Substitutions in a helical minibinder against a bacterial MIP18 family-like domain-containing protein

Target sequence: MNTAVDSDLIWRTLGTIPDPEFGLSIVDLGLVYSVETNGHDIGVTMTFTSPGCPAGGMILEGTRTALAALPGAQEVRVEVVWEPPWTPERLTPEGRAHLGWQEPPPAE

Starting binder, 66 residues: SYSEEKMRRFRKRLKKVLRAAESGEEGLEELKREVSSIKAEDEFDRHMKSRLEKFLDYFERRLKRR

The predicted pose of the binder on its target:
């Protein structure tokens, strides 16, 4: 019996897709801007750290393939956007820790 | 293009950028000059250089806004 695709499962799946240059998932790198579901259809809006990423096609294909394999998934659309542009601010706390990045305390 | 050596080199330089950001403006300016002088031999090098410059630009702007 096919059920609608679980949004939490979609996010967990996206968290397994690496950007090979950083060694981080596309979620921890902050590349996934939004995820939408409509029953069996999945829409992902994402970006890359800069235009012309050599790994871009592989990341998109890996994302589409992994989401298409989820229980209940039928149509999967992955859209790449460039607005708003990605900045290092979008890294998650886990992503920053993995890179060894520690932010200084806020200025007073 | 995605050899272990190239990725290790990128991550090593990224760590230098992050440490320079912690040390303030003087460290960032020196590292900006170092990154600017990288000879880009292929698309990976050009992309790596661009990503490092994006981090440096971000940190420089944060320091000047405080």
């Amino acid at each position: 019996m096919n059920t609608a695709v679980d949004s939490d499962l979609i996010w967990r799946t996206l968290g397994t897709i690496p950007d090979p240059e950083f060694g981080l998932s596309i979620v921890d790198l902050g590349l996934v801007y939004s995820v939408e579901t409509n029953g069996h259809d999945i829409g992902v809006t994402m970006t890359f750290t800069s235009p012309g990423c050599p790994a871009g096609g592989m990341i998109l294909e890996g994302t589409r393939t992994a989401l298409a394999a989820l229980p209940g998934a039928q149509e999967v659309r992955v859209e790449v956007v460039w607005e708003p542009p990605w900045t290092p601010e979008r890294l998650t706390p886990e992503g920053r820790a993995h890179l060894g990045w520690q932010e200084p305390p806020p200025a007073e | 293009s995605y050899s272990e050596e190239k990725m290790r080199r990128f991550r090593k330089r990224l760590k230098k950028v992050l440490r320079a950001a912690e040390s303030g403006e003087e460290g960032l300016e020196e590292l900006k000059r170092e990154v600017s002088s990288i000879k880009a031999e292929d698309e990976f090098d050009r992309h790596m250089k661009s990503r490092l410059e994006k981090f440096l630009d971000y940190f420089e702007r944060r320091l000047k806004r405080r």

The site on the target is mostly loop, comprising P20 to G23, T49 to P54, and a stretch from W86 to P105 that includes short helical segments. All structures and binding effects described here are computed, and experiments might contradict them. Each mutant is compared with the parent, the best design up to that point. Substitutions are always in the binder, and residues of the target are labelled as such.

The mutant L14M+F59Y underperforms the starting design in silico. It puts a more flexible side chain in helix 1 and adds a hydroxyl to a ring in helix 3. Neither design has a reliable pose on the target, so contacts cannot explain the result.

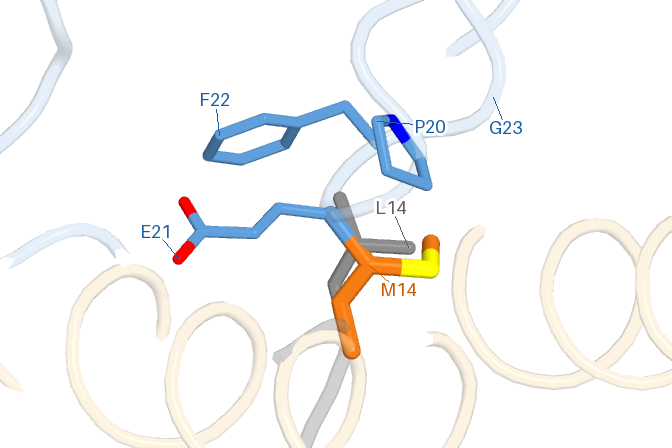
L14M with target P20, E21, F22 and G23, the old binder laid onto the new pose; in the close-ups the old side chain is gray, the new one orange and the target blue. These views use one predicted model apiece and draw its polar contacts as dashes; the text goes by what most predictions agree on, which may be fewer bonds.

L14I+F55Y is predicted to diminish binding. Position 14 becomes β-branched and the helix 3 ring at 55 becomes more polar, but the placement of the binder remains too uncertain to interpret.

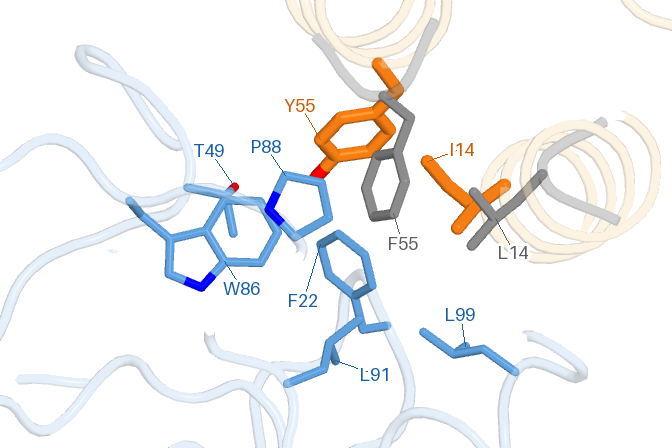
L14I and F55Y with target F22, T49, W86, P88, L91 and L99.

Y58K+F59I also underperforms in silico. Neighbouring aromatics in helix 3 give way to a charged and an aliphatic side chain, again without a dependable pose.

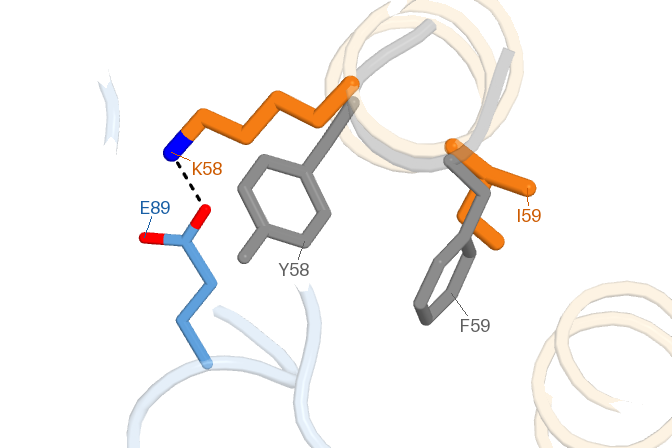
Y58K and F59I with target E89, the old binder laid onto the new pose.

M7A is predicted to boost binding and becomes the parent. The binder now adopts a credible pose, with A7 in helix 1 lying against target E21. Alanine is small and favors helices, so it may let this end of the helix approach the target loop, although there are no trustworthy earlier contacts for comparison.

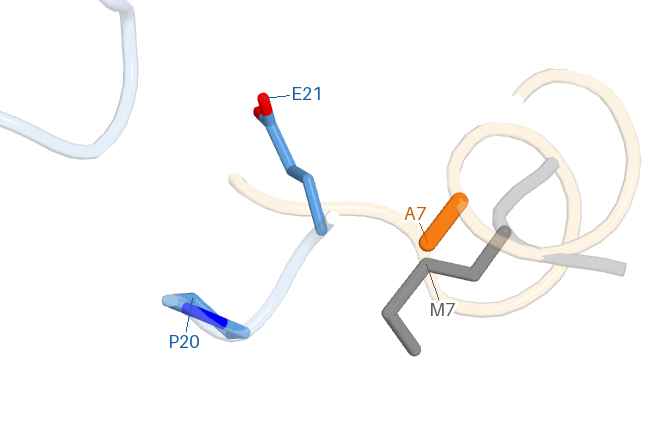
M7A with target P20 and E21.

Y2F+F44Q outperforms the parent in silico, and both substitutions are kept. In the N-terminal loop, F2 retains the packing of Y2 against target P20 and E21 while giving up a hydrogen bond to the P20 backbone. In helix 3, F44 rested on target E21, whereas Q44 only grazes it, and M48 replaces R51 in packing there. A polar amide may suit the surroundings of a carboxylate better than a phenyl ring does, but the two effects are not separated.

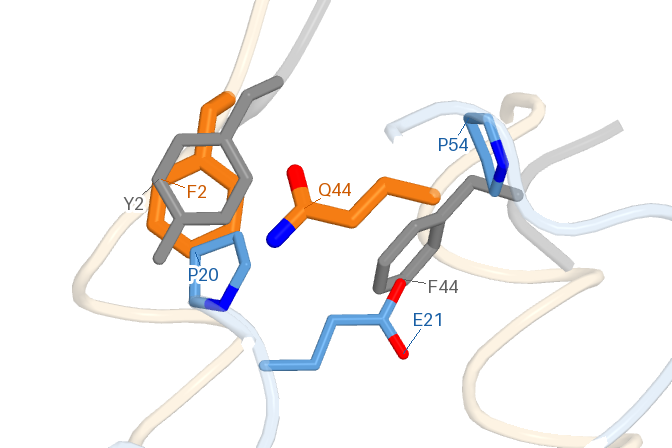
Y2F and F44Q with target P20, E21 and P54.

For S50Y+F55Y, predicted binding falls sharply. The binder's S50, in helix 3, only brushed the target's S50, whereas F55 sat against target F22, W86 and P88. The mutant has no reliable pose. A hydroxyl may be hard to bury in that nonpolar cluster, though the added bulk at 50 could also be responsible.

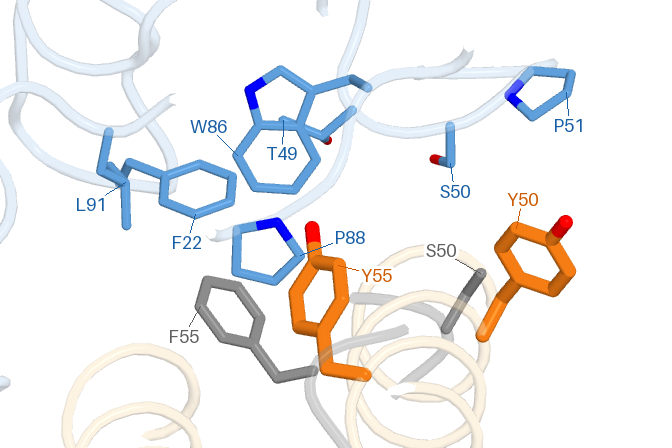
S50Y and F55Y with target F22, T49, S50, P51, W86, P88 and L91.

L18I+K54M is predicted to boost binding and is carried forward. L18 in helix 1 touched target W101, and I18 reaches target L99 as well. In helix 3, K54 lay against target T49 and S50, while M54 turns to target W86, a suitable partner for an uncharged, flexible chain. A7 and R11 also gain packing on target E21, and K15 on target L99. Broader hydrophobic contact is a plausible explanation, with neither substitution tested alone.

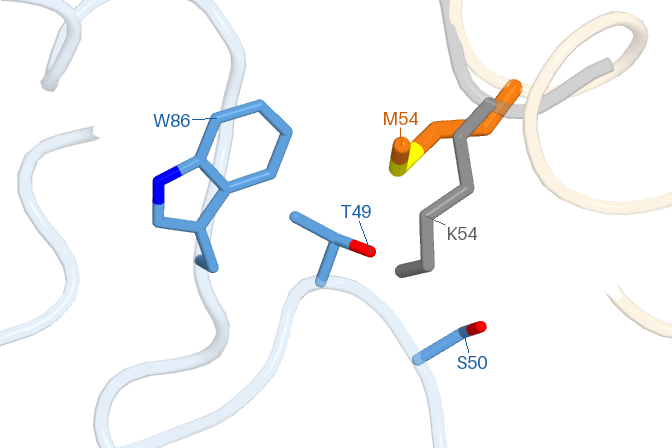
K54M with target T49, S50 and W86.

E22N+R66Q leaves predicted binding essentially unchanged, and the parent stays. E22 in helix 1 packs against target W101 and hydrogen-bonds to the backbone of target Q102. N22 trades that packing for contact with Q102 and bonds to the backbones of both G100 and Q102. The terminal residue 66 only skims the target's tail in either form. K15 loses target L99 and R51 its salt bridge to target D19, so gains and losses may cancel.

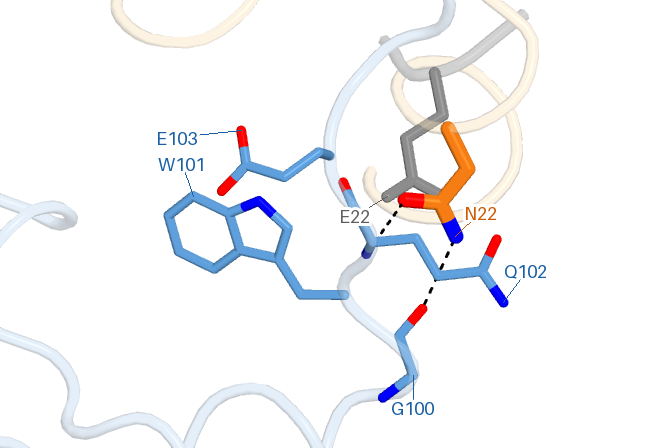
E22N with target G100, W101, Q102 and E103.

Y58E underperforms in silico. Y58 packs against target P88, E89 and W101 and hydrogen-bonds to E89. The glutamate still touches P88 and E89, but loses W101 and the hydrogen bond, and brings its negative charge close to that of E89. Repulsion is a likely contributor.

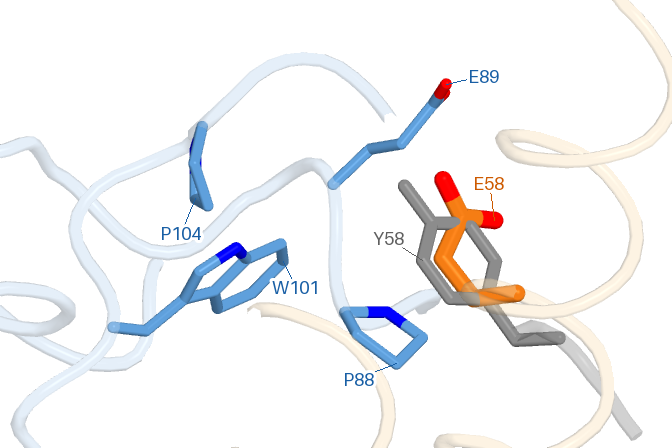
Y58E with target P88, E89, W101 and P104.

With Y58V+F59A, binding is predicted to diminish. V58 retains target P88 and W101 but not E89. F59 packed against target W101, and A59 makes no lasting contact. New packing by R51, M54 and F55 apparently fails to make up for the removal of both rings.

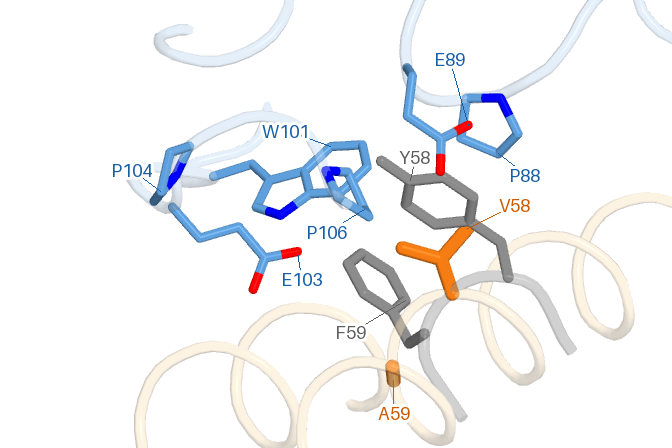
Y58V and F59A with target P88, E89, W101, E103, P104 and P106.

F55Q+R62W underperforms by a wide margin in silico. In the parent, F55 lies among target F22, W86, P88 and L91, while R62 in helix 3 has only glancing contact with target P104 and P106. No dependable pose survives. A polar amide in the hydrophobic cluster is the more obvious suspect, but the bulky tryptophan cannot be excluded.

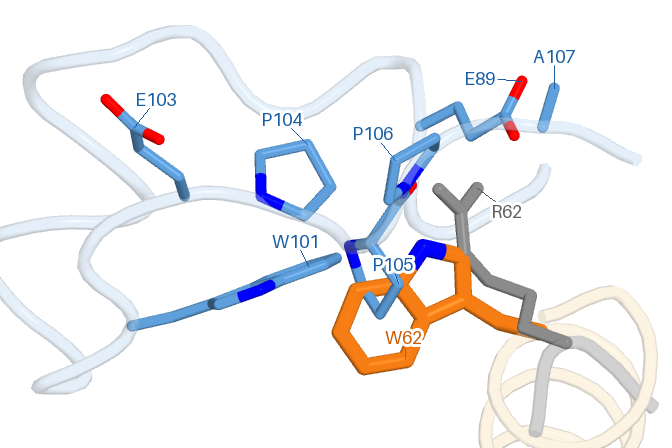
R62W with target E89, W101 and E103 to A107, the mutant laid onto the parent's pose.

E22N+S50H performs about as well as the parent in silico and is not kept. N22 again exchanges packing on target W101 for packing on Q102 and an added backbone bond to G100. H50 scarcely reaches the target's S50. A7 and R11 lose target E21, and K15 loses target L99, with little net effect.

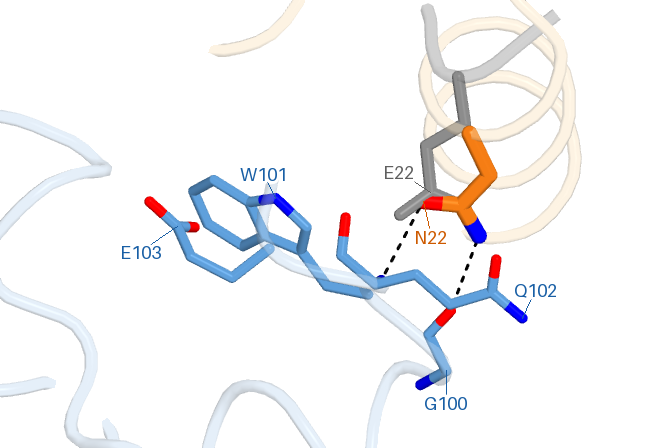
E22N with target G100, W101, Q102 and E103.

F59A alone is predicted to diminish binding. The contact of position 59 with target W101 disappears, as do the Q44 hydrogen bond to target E21 and the K15 contact with target L99. Although F55 picks up W101 and M54 picks up target P88, the result suggests that the ring at 59 is useful, and that its removal could account for the decline of Y58V+F59A.

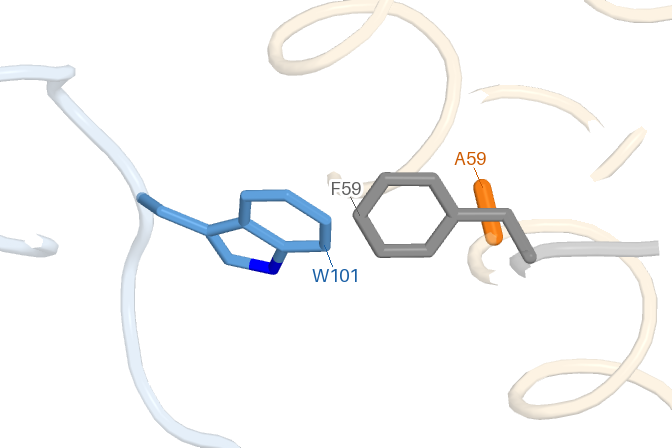
F59A with target W101.

F10H+E22R causes a large drop in predicted binding. F10 in helix 1 packs on target E21 and F22, whereas the smaller, more polar H10 barely reaches E21. R22 keeps neither the packing on target W101 nor the bond to the Q102 backbone, and Q44 loses its bond to target E21. Both ends of the helix 1 contact surface are disrupted, and either could explain the drop.

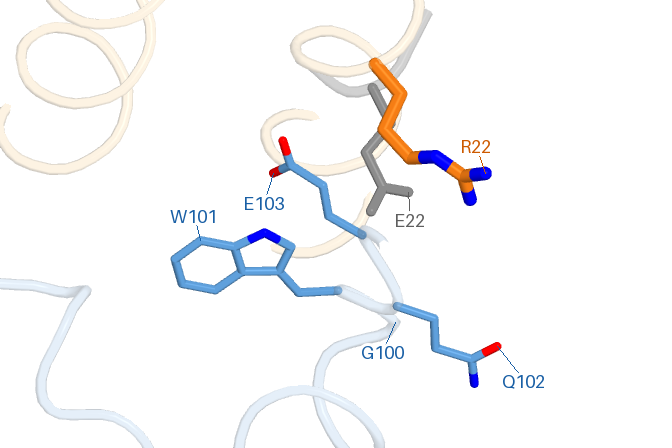
E22R with target G100, W101, Q102 and E103.

L14F+E43L is roughly neutral in silico, so the parent is retained. F14 packs against target F22 and L99 just as L14 does, suggesting room for a larger hydrophobic group without evident benefit. Position 43 in helix 3 stays peripheral, grazing target P54 instead of G52.

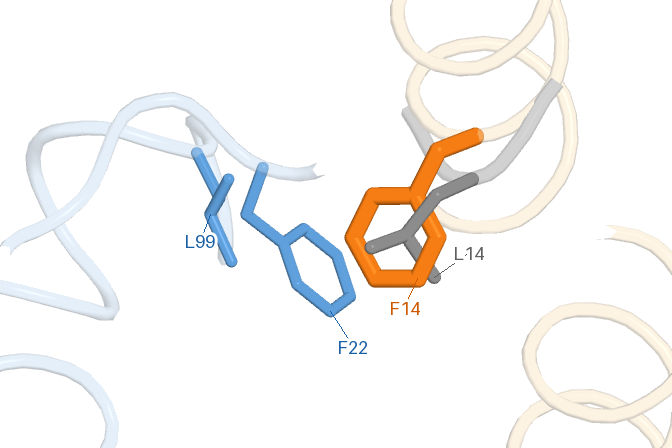
L14F with target F22 and L99.

Y58V alone makes no appreciable difference to predicted binding and is not adopted. Valine preserves packing on target P88, E89 and W101 but cannot hydrogen-bond to E89. The tyrosine ring and hydroxyl thus appear dispensable, which points to charge as the problem in Y58E and to F59A as the problem in Y58V+F59A.

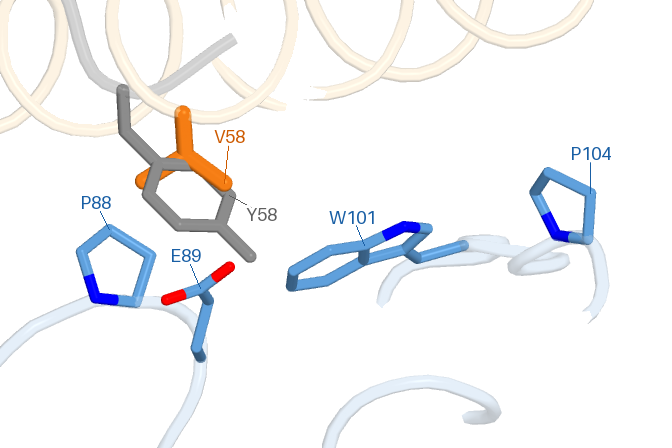
Y58V with target P88, E89, W101 and P104.

M48H+Y58V outperforms the parent in silico and replaces it. M48 in helix 3 only packed against target E21, while H48 also hydrogen-bonds to it. V58 keeps target P88 and E89, giving up W101 and the bond to E89. Q44 and H47 gain packing on target E21, and R51 bonds to the backbone of target T49 while losing its salt bridge to target D19. Because Y58V alone is neutral, the gain probably comes from histidine supplying a donor to the carboxylate, though it may depend on the pairing.

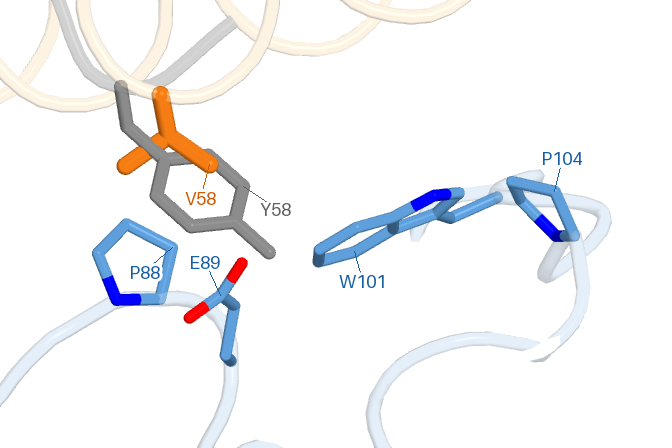
Y58V with target P88, E89, W101 and P104.

S50H+K64R is predicted to diminish binding. H50 makes only marginal contact with the target's S50, and position 64 in helix 3 has no steady contact in either form. H47 shifts from target E21 toward target T49 and S50, R51 loses its bond to the T49 backbone, and K15 loses target L99. Since S50H was tolerated alongside E22N, the cause is unclear.

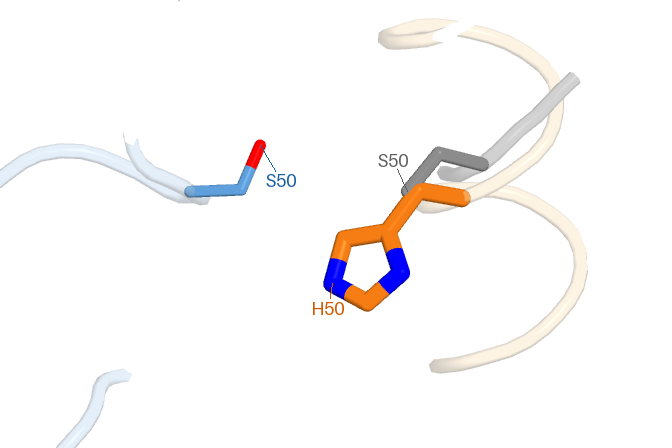
S50H with the target's S50.

The best design overall carries Y2F+M7A+L18I+F44Q+M48H+K54M+Y58V. It far outperforms the starting design in silico and has a confidently predicted interface.

Final binder: SFSEEKARRFRKRLKKVIRAAESGEEGLEELKREVSSIKAEDEQDRHHKSRLEMFLDVFERRLKRR

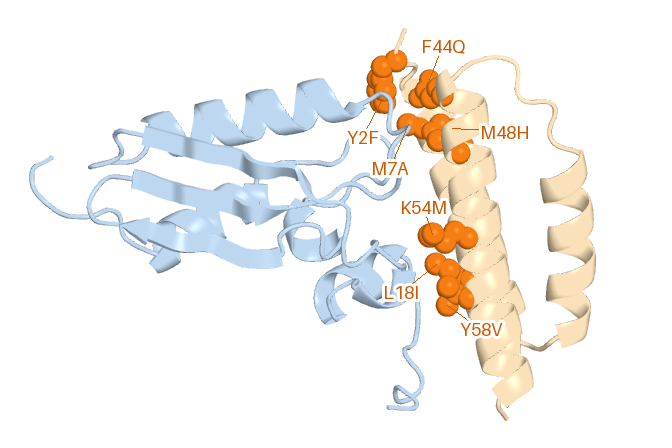
The whole final complex, with the target pale blue, the binder pale orange and side chains that differ from the start as orange spheres.

The predictions favor a binder that lays hydrophobic side chains from two helices across the target's nonpolar residues. F10, L14 and F55 cover target F22, M54 and F55 cover target W86 and P88, L14 and I18 meet target L99, and I18 and F59 meet target W101. Position 14 appears to accept leucine or phenylalanine, and position 58 an uncharged residue such as valine or tyrosine. Around target E21, the models favor hydrogen-bond donors at 44 and 48, together with a small residue at 7 and packing from F2 and H47. R11, R51 and R62 bond to target backbone, with R62 also forming a salt bridge to target E103, and either glutamate or asparagine at 22 can engage the backbone of target Q102.

The clearest changes to avoid, according to the predictions, are a negative charge at 58 beside target E89 and truncation of F59. More polar residues at 10 or 55 and arginine at 22 also look unfavorable, although each is seen only together with another substitution.